# Changes to a nanobody against a response regulatory domain

The target was a response regulatory domain-containing protein from Spirochaetota, and the binder was a nanobody. Residues are numbered sequentially along each chain shown.

Target sequence: MTKSYLYRKILIIEDDEIFLKPLVKFLTTNQFQVNIANNALTGIDLQDNIKFDIIITDLRMEGMSGAEAITKISAKYPDSKIIVVSGFVKEDEEFKQIKNNTQVCAVYEKPVDFNELLDKIKESL

Starting binder sequence: QVQLQESGGGLVQAGGSLRLSCAASGNIFSLDVMGWYRQAPGKEREFVAGIDDVGASYADSVKGRFTISRDNAKNTVYLQMNSLKPEDTAVYYCAAVDTEDWKTYWGQGTQVTVSS

Predicted structure:
């Protein structure tokens, strides 16, 4: 039986409106509650009592490394699972550090199939 | 399936202008957002501008210099690029999302080179 996803909260940290806008529509249609932040700093400045089941985030963050951004996000939201979606994935030491974060459950390079992303979200809940 | 075709790229001196076009064709159901990414060699593909029926959005690096517009009757999006800088040098990709399948469709890219 398919699990109910009503009231499951997703944070999307993304400034790419071509990806962001249709993804919000798609996830909302699939019964998730979606919050948006256009950068990591805004995402970690949300009210302290807000909890997210899933955080979908870009690696490209305002003058900090992707690993730095993931560390800050995971510290703010220690119970969330993190899905990374990036315009370019290079398998280097920064990538290893990101993958070694126990909250990171997937890393995708854009473009990503929204149904594939949905399947990963459901798998992670 | 949706096909996207870019045109209008080329070589231009710093301070100059170019206008990119992107026409969508094929089995189009409903294009939600259309827009542009760019990618310089060895760098992440980055968002440049997008437009839907609500309005236009721009990356901070291009605000005030670039203008996106769309002709819905022709399924064509345009990017007017003014005050070009060498750091705008990249392959520019058109992208669109069709709400029938929720897939992002991409063009093959057009090179923009801005010389100092």

Both the structures and the outcomes below were computed by a structure prediction model, not measured, and real binding may differ.

1. The first trial made two changes to the starting design, V33I in CDR1 and S57T in CDR2. Together they were predicted to impair binding severely, so the starting design remained the running best. There, the binder's Val33 lay against Ile18 and Pro22 of the target, and the binder's Ser57 rested on the target's Glu17. The altered binder could not be placed with confidence, so its new contacts cannot be read. Both changes are conservative and both add a little bulk. The contacts do not explain so large a loss, nor do they show which change caused it.

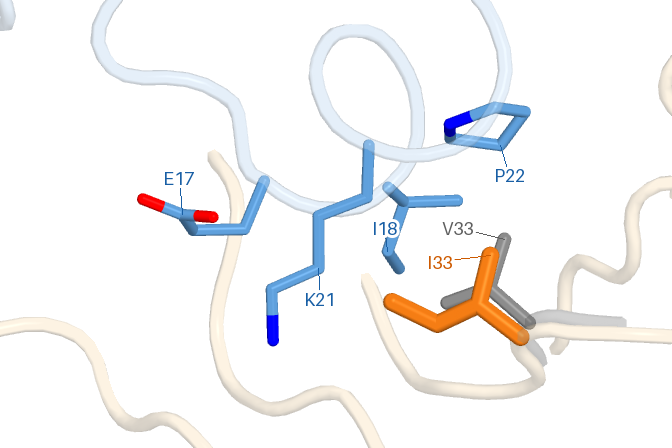
Close-up of V33I, with the old side chain in gray, the new one in orange and the target's Glu17, Ile18, Lys21 and Pro22 in blue. The close-ups each come from a single predicted structure, whose polar contacts are dashed; the description keeps to bonds found in a majority of the models.

2. This trial combined D32Q and G35L, both in CDR1. The pair was predicted to be highly damaging, and neither change was kept. In the running best, the binder's Asp32 formed a salt bridge with the target's Lys25, while Gly35 only grazed the target's Ile18. No dependable placement came out for the variant. Gln is polar but uncharged, so it could not have kept the salt bridge, and Leu is far larger than Gly. Either may have contributed, and the trial does not separate them.

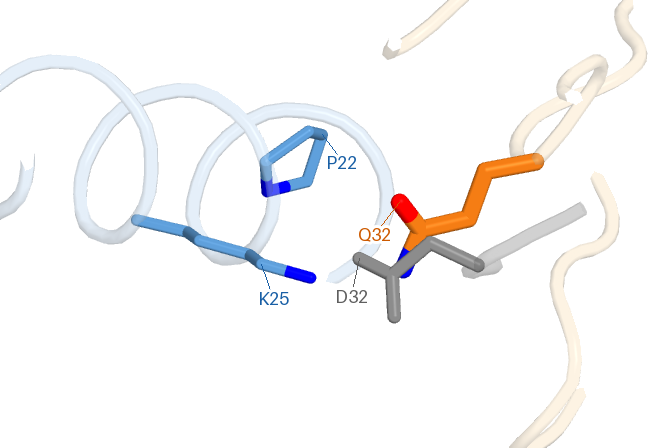
Close-up of D32Q, with the target's Pro22 and Lys25 drawn.

3. A single change followed, G50I in CDR2. It was expected to give a much weaker binder, and the running best stood. Gly50 of the binder sat close to the target's Ile18 with only slight contact. With Ile in its place, the binder no longer settled into a trustworthy position. A likely reason is crowding, since Ile puts a branched side chain where Gly has none. Because this change was made alone, the predicted loss belongs to it.

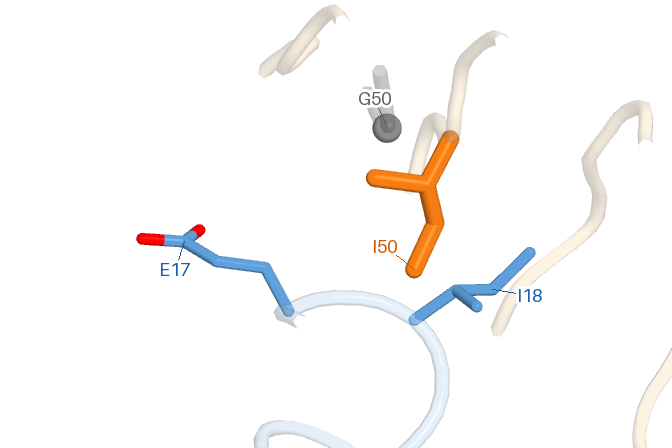
Close-up of G50I, with the target's Glu17 and Ile18 drawn.

4. Here G35S in CDR1 was paired with S57H in CDR2. The outcome was a large predicted loss of binding, and both changes were dropped. Before them, the binder's Gly35 made marginal contact with the target's Ile18, and the binder's Ser57 packed on the target's Glu17. The variant's interface could not be modelled reliably. Both new side chains are bigger than the old ones, so a lack of room is one possible cause. The share of each change is unknown.

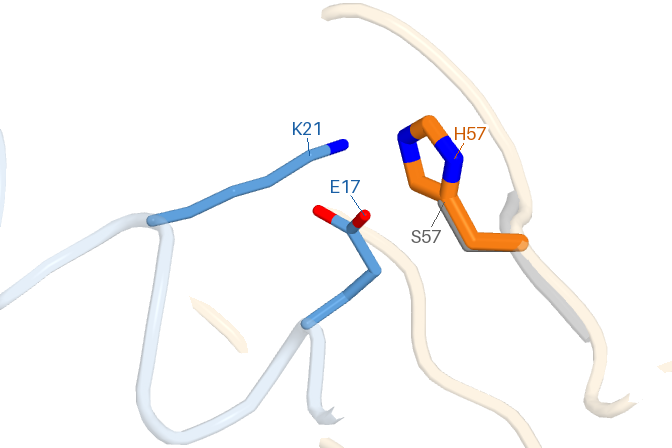
Close-up of S57H laid onto the earlier design's pose, with the target's Glu17 and Lys21 drawn.

5. V33I returned in this trial, now beside D52A in CDR2. The combination was predicted to weaken binding greatly, leaving the running best as it was. Asp52 of the binder had formed a salt bridge with the target's Lys21, and Val33 had covered the target's Ile18 and Pro22. The new binder had no well-defined placement. Ala carries no charge, so it could not have held Lys21 as Asp did, which may have added to the loss. V33I was present too, so the result cannot be pinned on D52A.

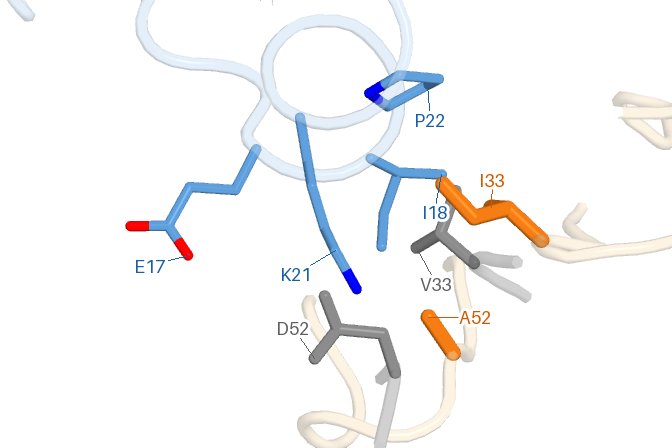
Close-up of V33I and D52A, with the target's Glu17, Ile18, Lys21 and Pro22 drawn.

6. The only change in this trial was D101E, in CDR3. It was predicted to improve binding, and it was carried forward into a new running best. Asp101 had no steady contact with the target. Glu101 reached only the edge of the target's Asn115, while the binder's unchanged Val97 gained packing against the target's Phe114. Glu keeps the negative charge of Asp on a longer side chain, so the benefit may have come indirectly, through a small shift of the loop. The direct contact is too slight to account for it with certainty.

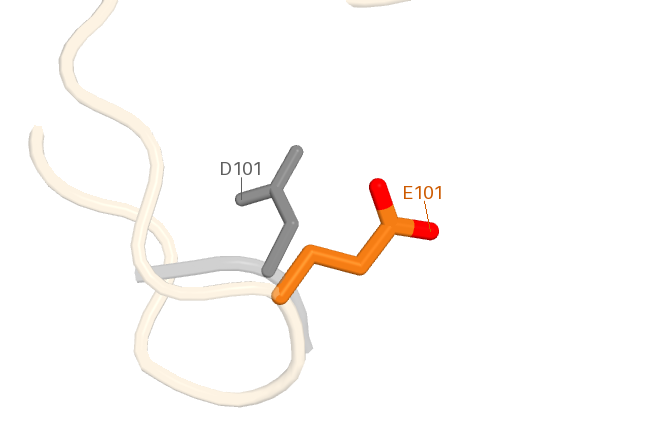
Close-up of D101E, with no target residue close enough to be drawn.

7. With Glu101 in place, V33I was tried together with A56P in CDR2. This pair was predicted to be strongly damaging, and neither change was retained. Val33 of the binder was still packed on the target's Ile18 and Pro22, whereas Ala56 had no steady contact with the target. The modelled complex gave no firm position for the variant. Pro restricts the backbone more than Ala does, but nothing in the contacts shows that this caused the loss, or whether V33I did.

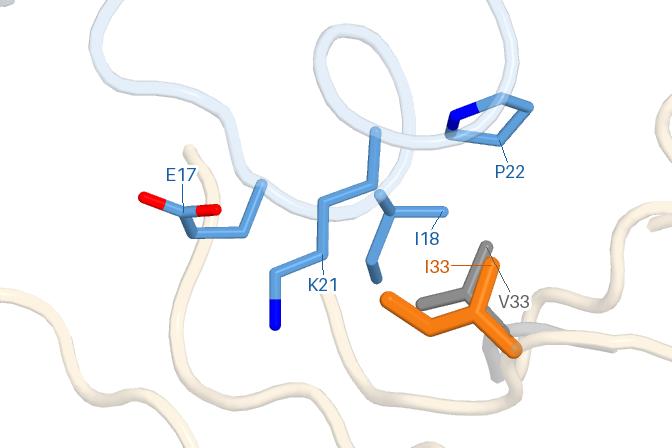
Close-up of V33I, with the target's Glu17, Ile18, Lys21 and Pro22 drawn.

8. This trial changed two valines, V33L in CDR1 and V97M in CDR3. The result was expected to be a far weaker binder, so both valines stayed. Val33 met the target's Ile18 and Pro22, and Val97 met the target's Pro22 and Phe114. The replacements are also hydrophobic, yet the binder lost its confident placement. Perhaps the different size and shape of the new side chains disturbed the fit, though the pair does not reveal which one mattered.

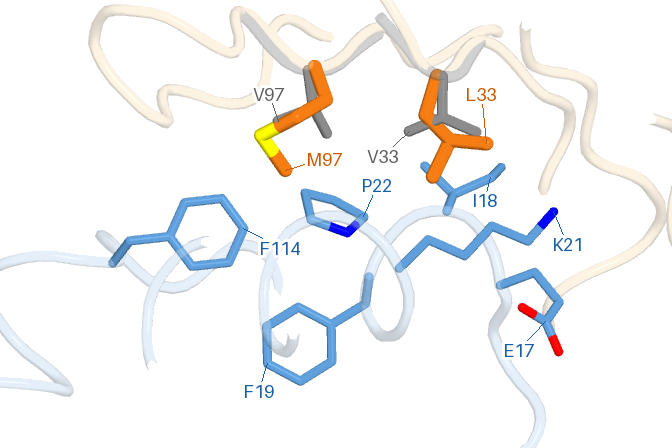
Close-up of V33L and V97M laid onto the earlier design's pose, with the target's Glu17, Ile18, Phe19, Lys21, Pro22 and Phe114 drawn.

9. G55D in CDR2 and E101I in CDR3 were introduced together. They were predicted to weaken binding, though less drastically than the pairs before them, and were not kept. Asp55 did gain a salt bridge with the target's Lys21, and the binder's Val33, Tyr37 and Phe47 all picked up packing on the target's Phe19. On the other side, Ile101 lost the faint touch on Asn115, Asp32 lost its salt bridge with the target's Lys25, Glu44 lost one with the target's Arg60, and Tyr37 came away from the target's Ile18. The new charge pairing probably did not make up for the two that were lost.

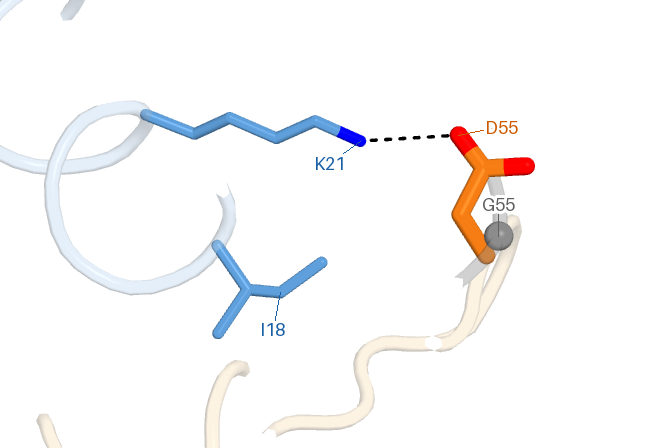
Close-up of G55D, with the target's Ile18 and Lys21 drawn.

10. Two neighbors in CDR1 were changed at once, D32F and V33I. The pair was predicted to strengthen binding, and both changes entered the running best. Asp32 had been held to the target's Lys25 by charge. Phe32 instead packed on the target's Lys21, Pro22 and Lys25, and Ile33 kept Ile18 and Pro22 while adding Lys21. The binder's Thr99 also came to rest on Lys25, although Val97 lost its packing on Phe114. An aromatic ring can pack well on proline and on the carbon chains of lysines, which may have outweighed the lost salt bridge. V33I had accompanied three large losses while Asp32 was present, so its effect seems to depend on its surroundings. Neither change can be credited alone.

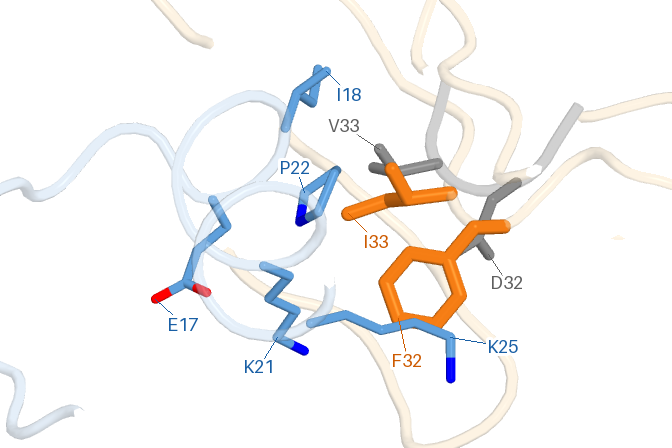
Close-up of D32F and V33I, with the target's Glu17, Ile18, Lys21, Pro22 and Lys25 drawn.

11. V54D, in CDR2, was tested alone. It was predicted to be tolerated, with binding about level with the running best, and it was not carried forward. Neither Val54 nor Asp54 had a steady contact with the target. The added negative charge found no partner there, which fits the neutral outcome.

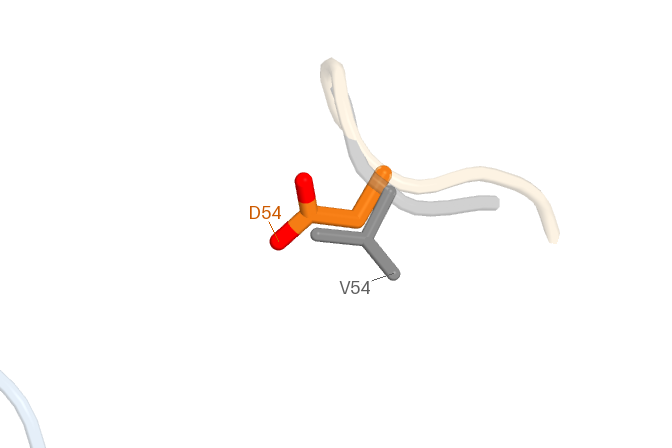
Close-up of V54D, with no target residue close enough to be drawn.

12. Two CDR3 changes came next, T99Q and W102I. Together they were predicted to impair binding severely, and the running best was unchanged. Thr99 of the binder had packed on the target's Lys25. Trp102 had covered much more, lying against the target's Pro22, Lys25, Phe26 and Phe114. The variant had no reliable pose. Ile is hydrophobic but lacks the broad aromatic surface of Trp, a plausible source of the loss, although T99Q may have played a part.

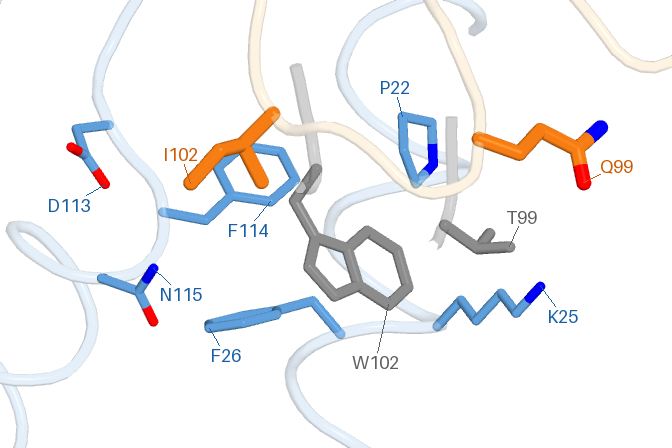
Close-up of T99Q and W102I, with the target's Pro22, Lys25, Phe26, Asp113, Phe114 and Asn115 drawn.

13. F29S in CDR1 was combined with A56P in CDR2. The pair was predicted to make next to no difference, and neither change was adopted. Positions 29 and 56 had no steady contact with the target before or after. The binder's unchanged Ser57 gained a hydrogen bond to the target's Lys21, yet this brought no clear predicted benefit. Any small effects of the two changes could have cancelled out, which the contacts cannot settle.

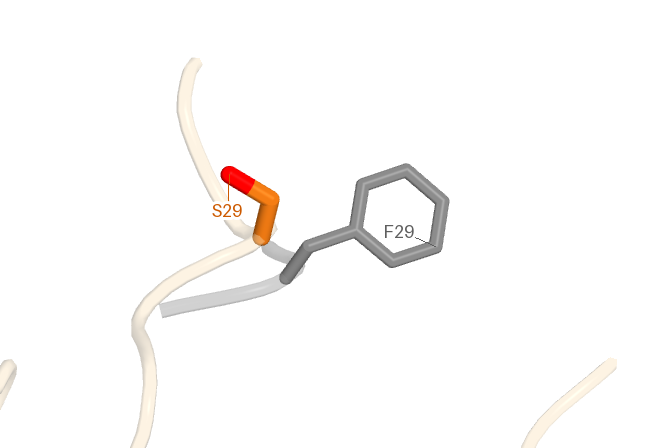
Close-up of F29S, with no target residue close enough to be drawn.

14. W102Q changed the CDR3 tryptophan by itself. It was predicted to be severely damaging, and Trp102 was kept. That residue packed on the target's Pro22, Lys25, Phe26 and Phe114, and with Gln there the binder had no confident placement. Gln is smaller and polar, so it probably could not replace the aromatic cover over this largely hydrophobic patch. As the sole change, W102Q accounts for the whole predicted loss.

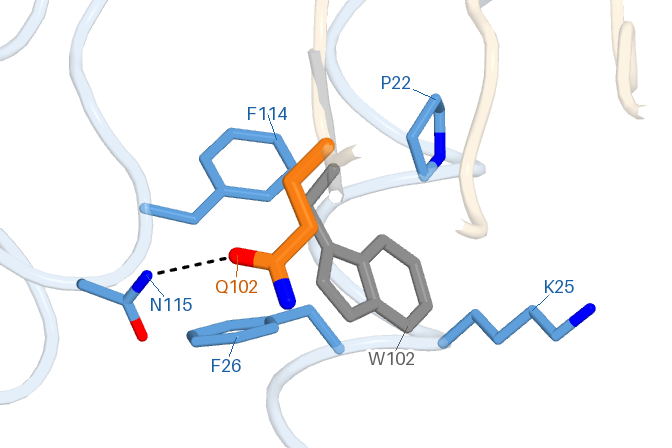
Close-up of W102Q, with the target's Pro22, Lys25, Phe26, Phe114 and Asn115 drawn.

15. Both CDR1 positions from trial 10 were changed again, this time as F32M and I33S. The binder was expected to be much weaker, and Phe32 and Ile33 stayed. This variant could still be placed. Met32 packed on the same target residues as Phe32 had: Lys21, Pro22 and Lys25. Ser33 kept Pro22 and made a hydrogen bond to the backbone of the target's Ile18, but lost the packing on Ile18 and Lys21. Elsewhere, the binder's Thr99 left Lys25 and its Trp106 moved onto the target's Pro111. The loss of hydrophobic surface at position 33 is a likely contributor, though F32M was not tested separately.

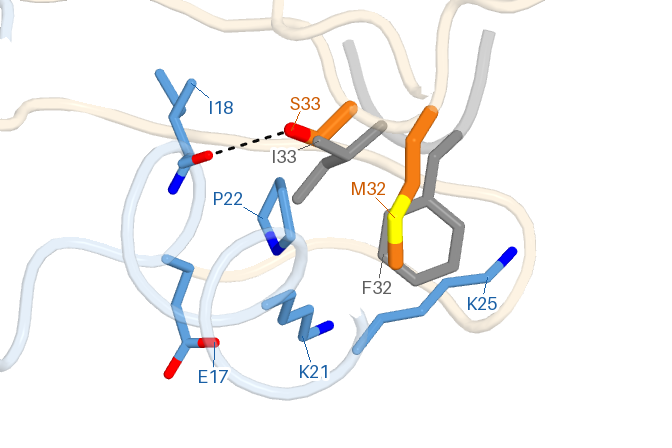
Close-up of F32M and I33S, with the target's Glu17, Ile18, Lys21, Pro22 and Lys25 drawn.

16. L31I in CDR1 was joined with A56P in CDR2. The pair was predicted to be advantageous, and both changes were carried forward. Neither position had a steady contact with the target, before or after. Ser57 of the binder again gained a hydrogen bond to the target's Lys21. The same bond appeared in trial 13 without a clear benefit, so it does not explain this gain on its own. A subtle effect on the shape of the binder's loops is possible, but the contacts do not show one, and the credit cannot be divided.

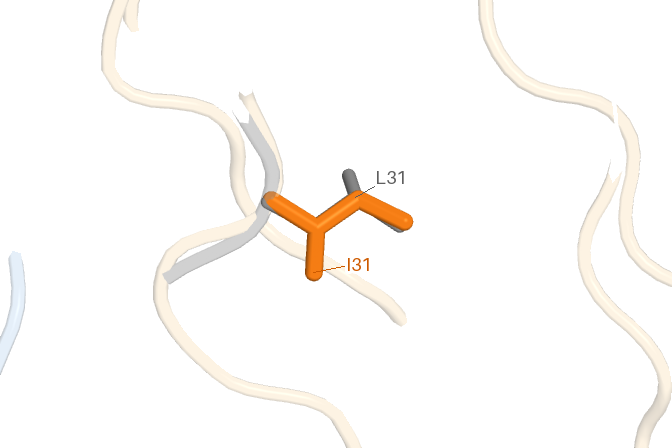
Close-up of L31I, with no target residue close enough to be drawn.

The design from trial 16 was the overall best, and it was predicted to be a far stronger binder than the starting design. It carried L31I, D32F, V33I, A56P and D101E.

Final binder sequence: QVQLQESGGGLVQAGGSLRLSCAASGNIFSIFIMGWYRQAPGKEREFVAGIDDVGPSYADSVKGRFTISRDNAKNTVYLQMNSLKPEDTAVYYCAAVDTEEWKTYWGQGTQVTVSS

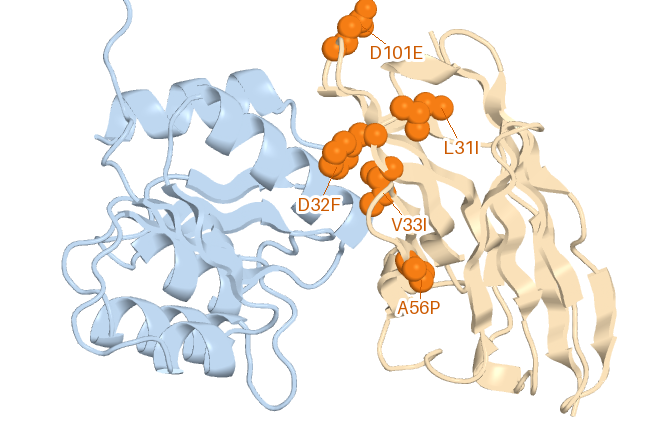
The whole final complex, with the target in pale blue, the binder in pale orange and the side chains that differ from the start shown as orange spheres.

What this target wants from a binder, as far as the predictions go, is a hydrophobic and aromatic surface over Ile18, Pro22, Phe26 and Phe114, with acidic or polar groups near its lysines. The clearest single requirement is Trp at binder position 102: Gln alone was heavily penalized, and Ile also failed, though alongside T99Q. At positions 32 and 33, the predictions favor Phe and Ile as a pair. Ile33 did poorly in every trial that kept Asp32 or replaced it with nothing hydrophobic, so it should not be treated as a safe change by itself. Ser33 with Met32 was also poor.

In CDR2, Gly50 should stay small, since Ile alone was predicted to be very harmful. Gly35 in CDR1 probably should too, but its larger replacements were tested only in pairs. Asp52 is worth keeping for its salt bridge with the target's Lys21, and Ser57 for its contacts with Glu17 and Lys21, though changes at both were tested only in company. In the framework, Tyr37 and Phe47 packed on the target's Asp16 and Ile18, and Glu44 sat by Arg60 and Phe88. None of these three was varied, so keeping them is a cautious choice and not a tested rule.

Away from the main contacts, Glu at position 101 was favored over Asp when changed alone, while Asp at position 54 was neutral. Pro56 was acceptable in the later background and part of a gain with Ile31, but its own effect remains unresolved. The predictions also warn against counting contacts one by one: an added salt bridge from Asp55 came with a weaker predicted binder once other contacts were lost.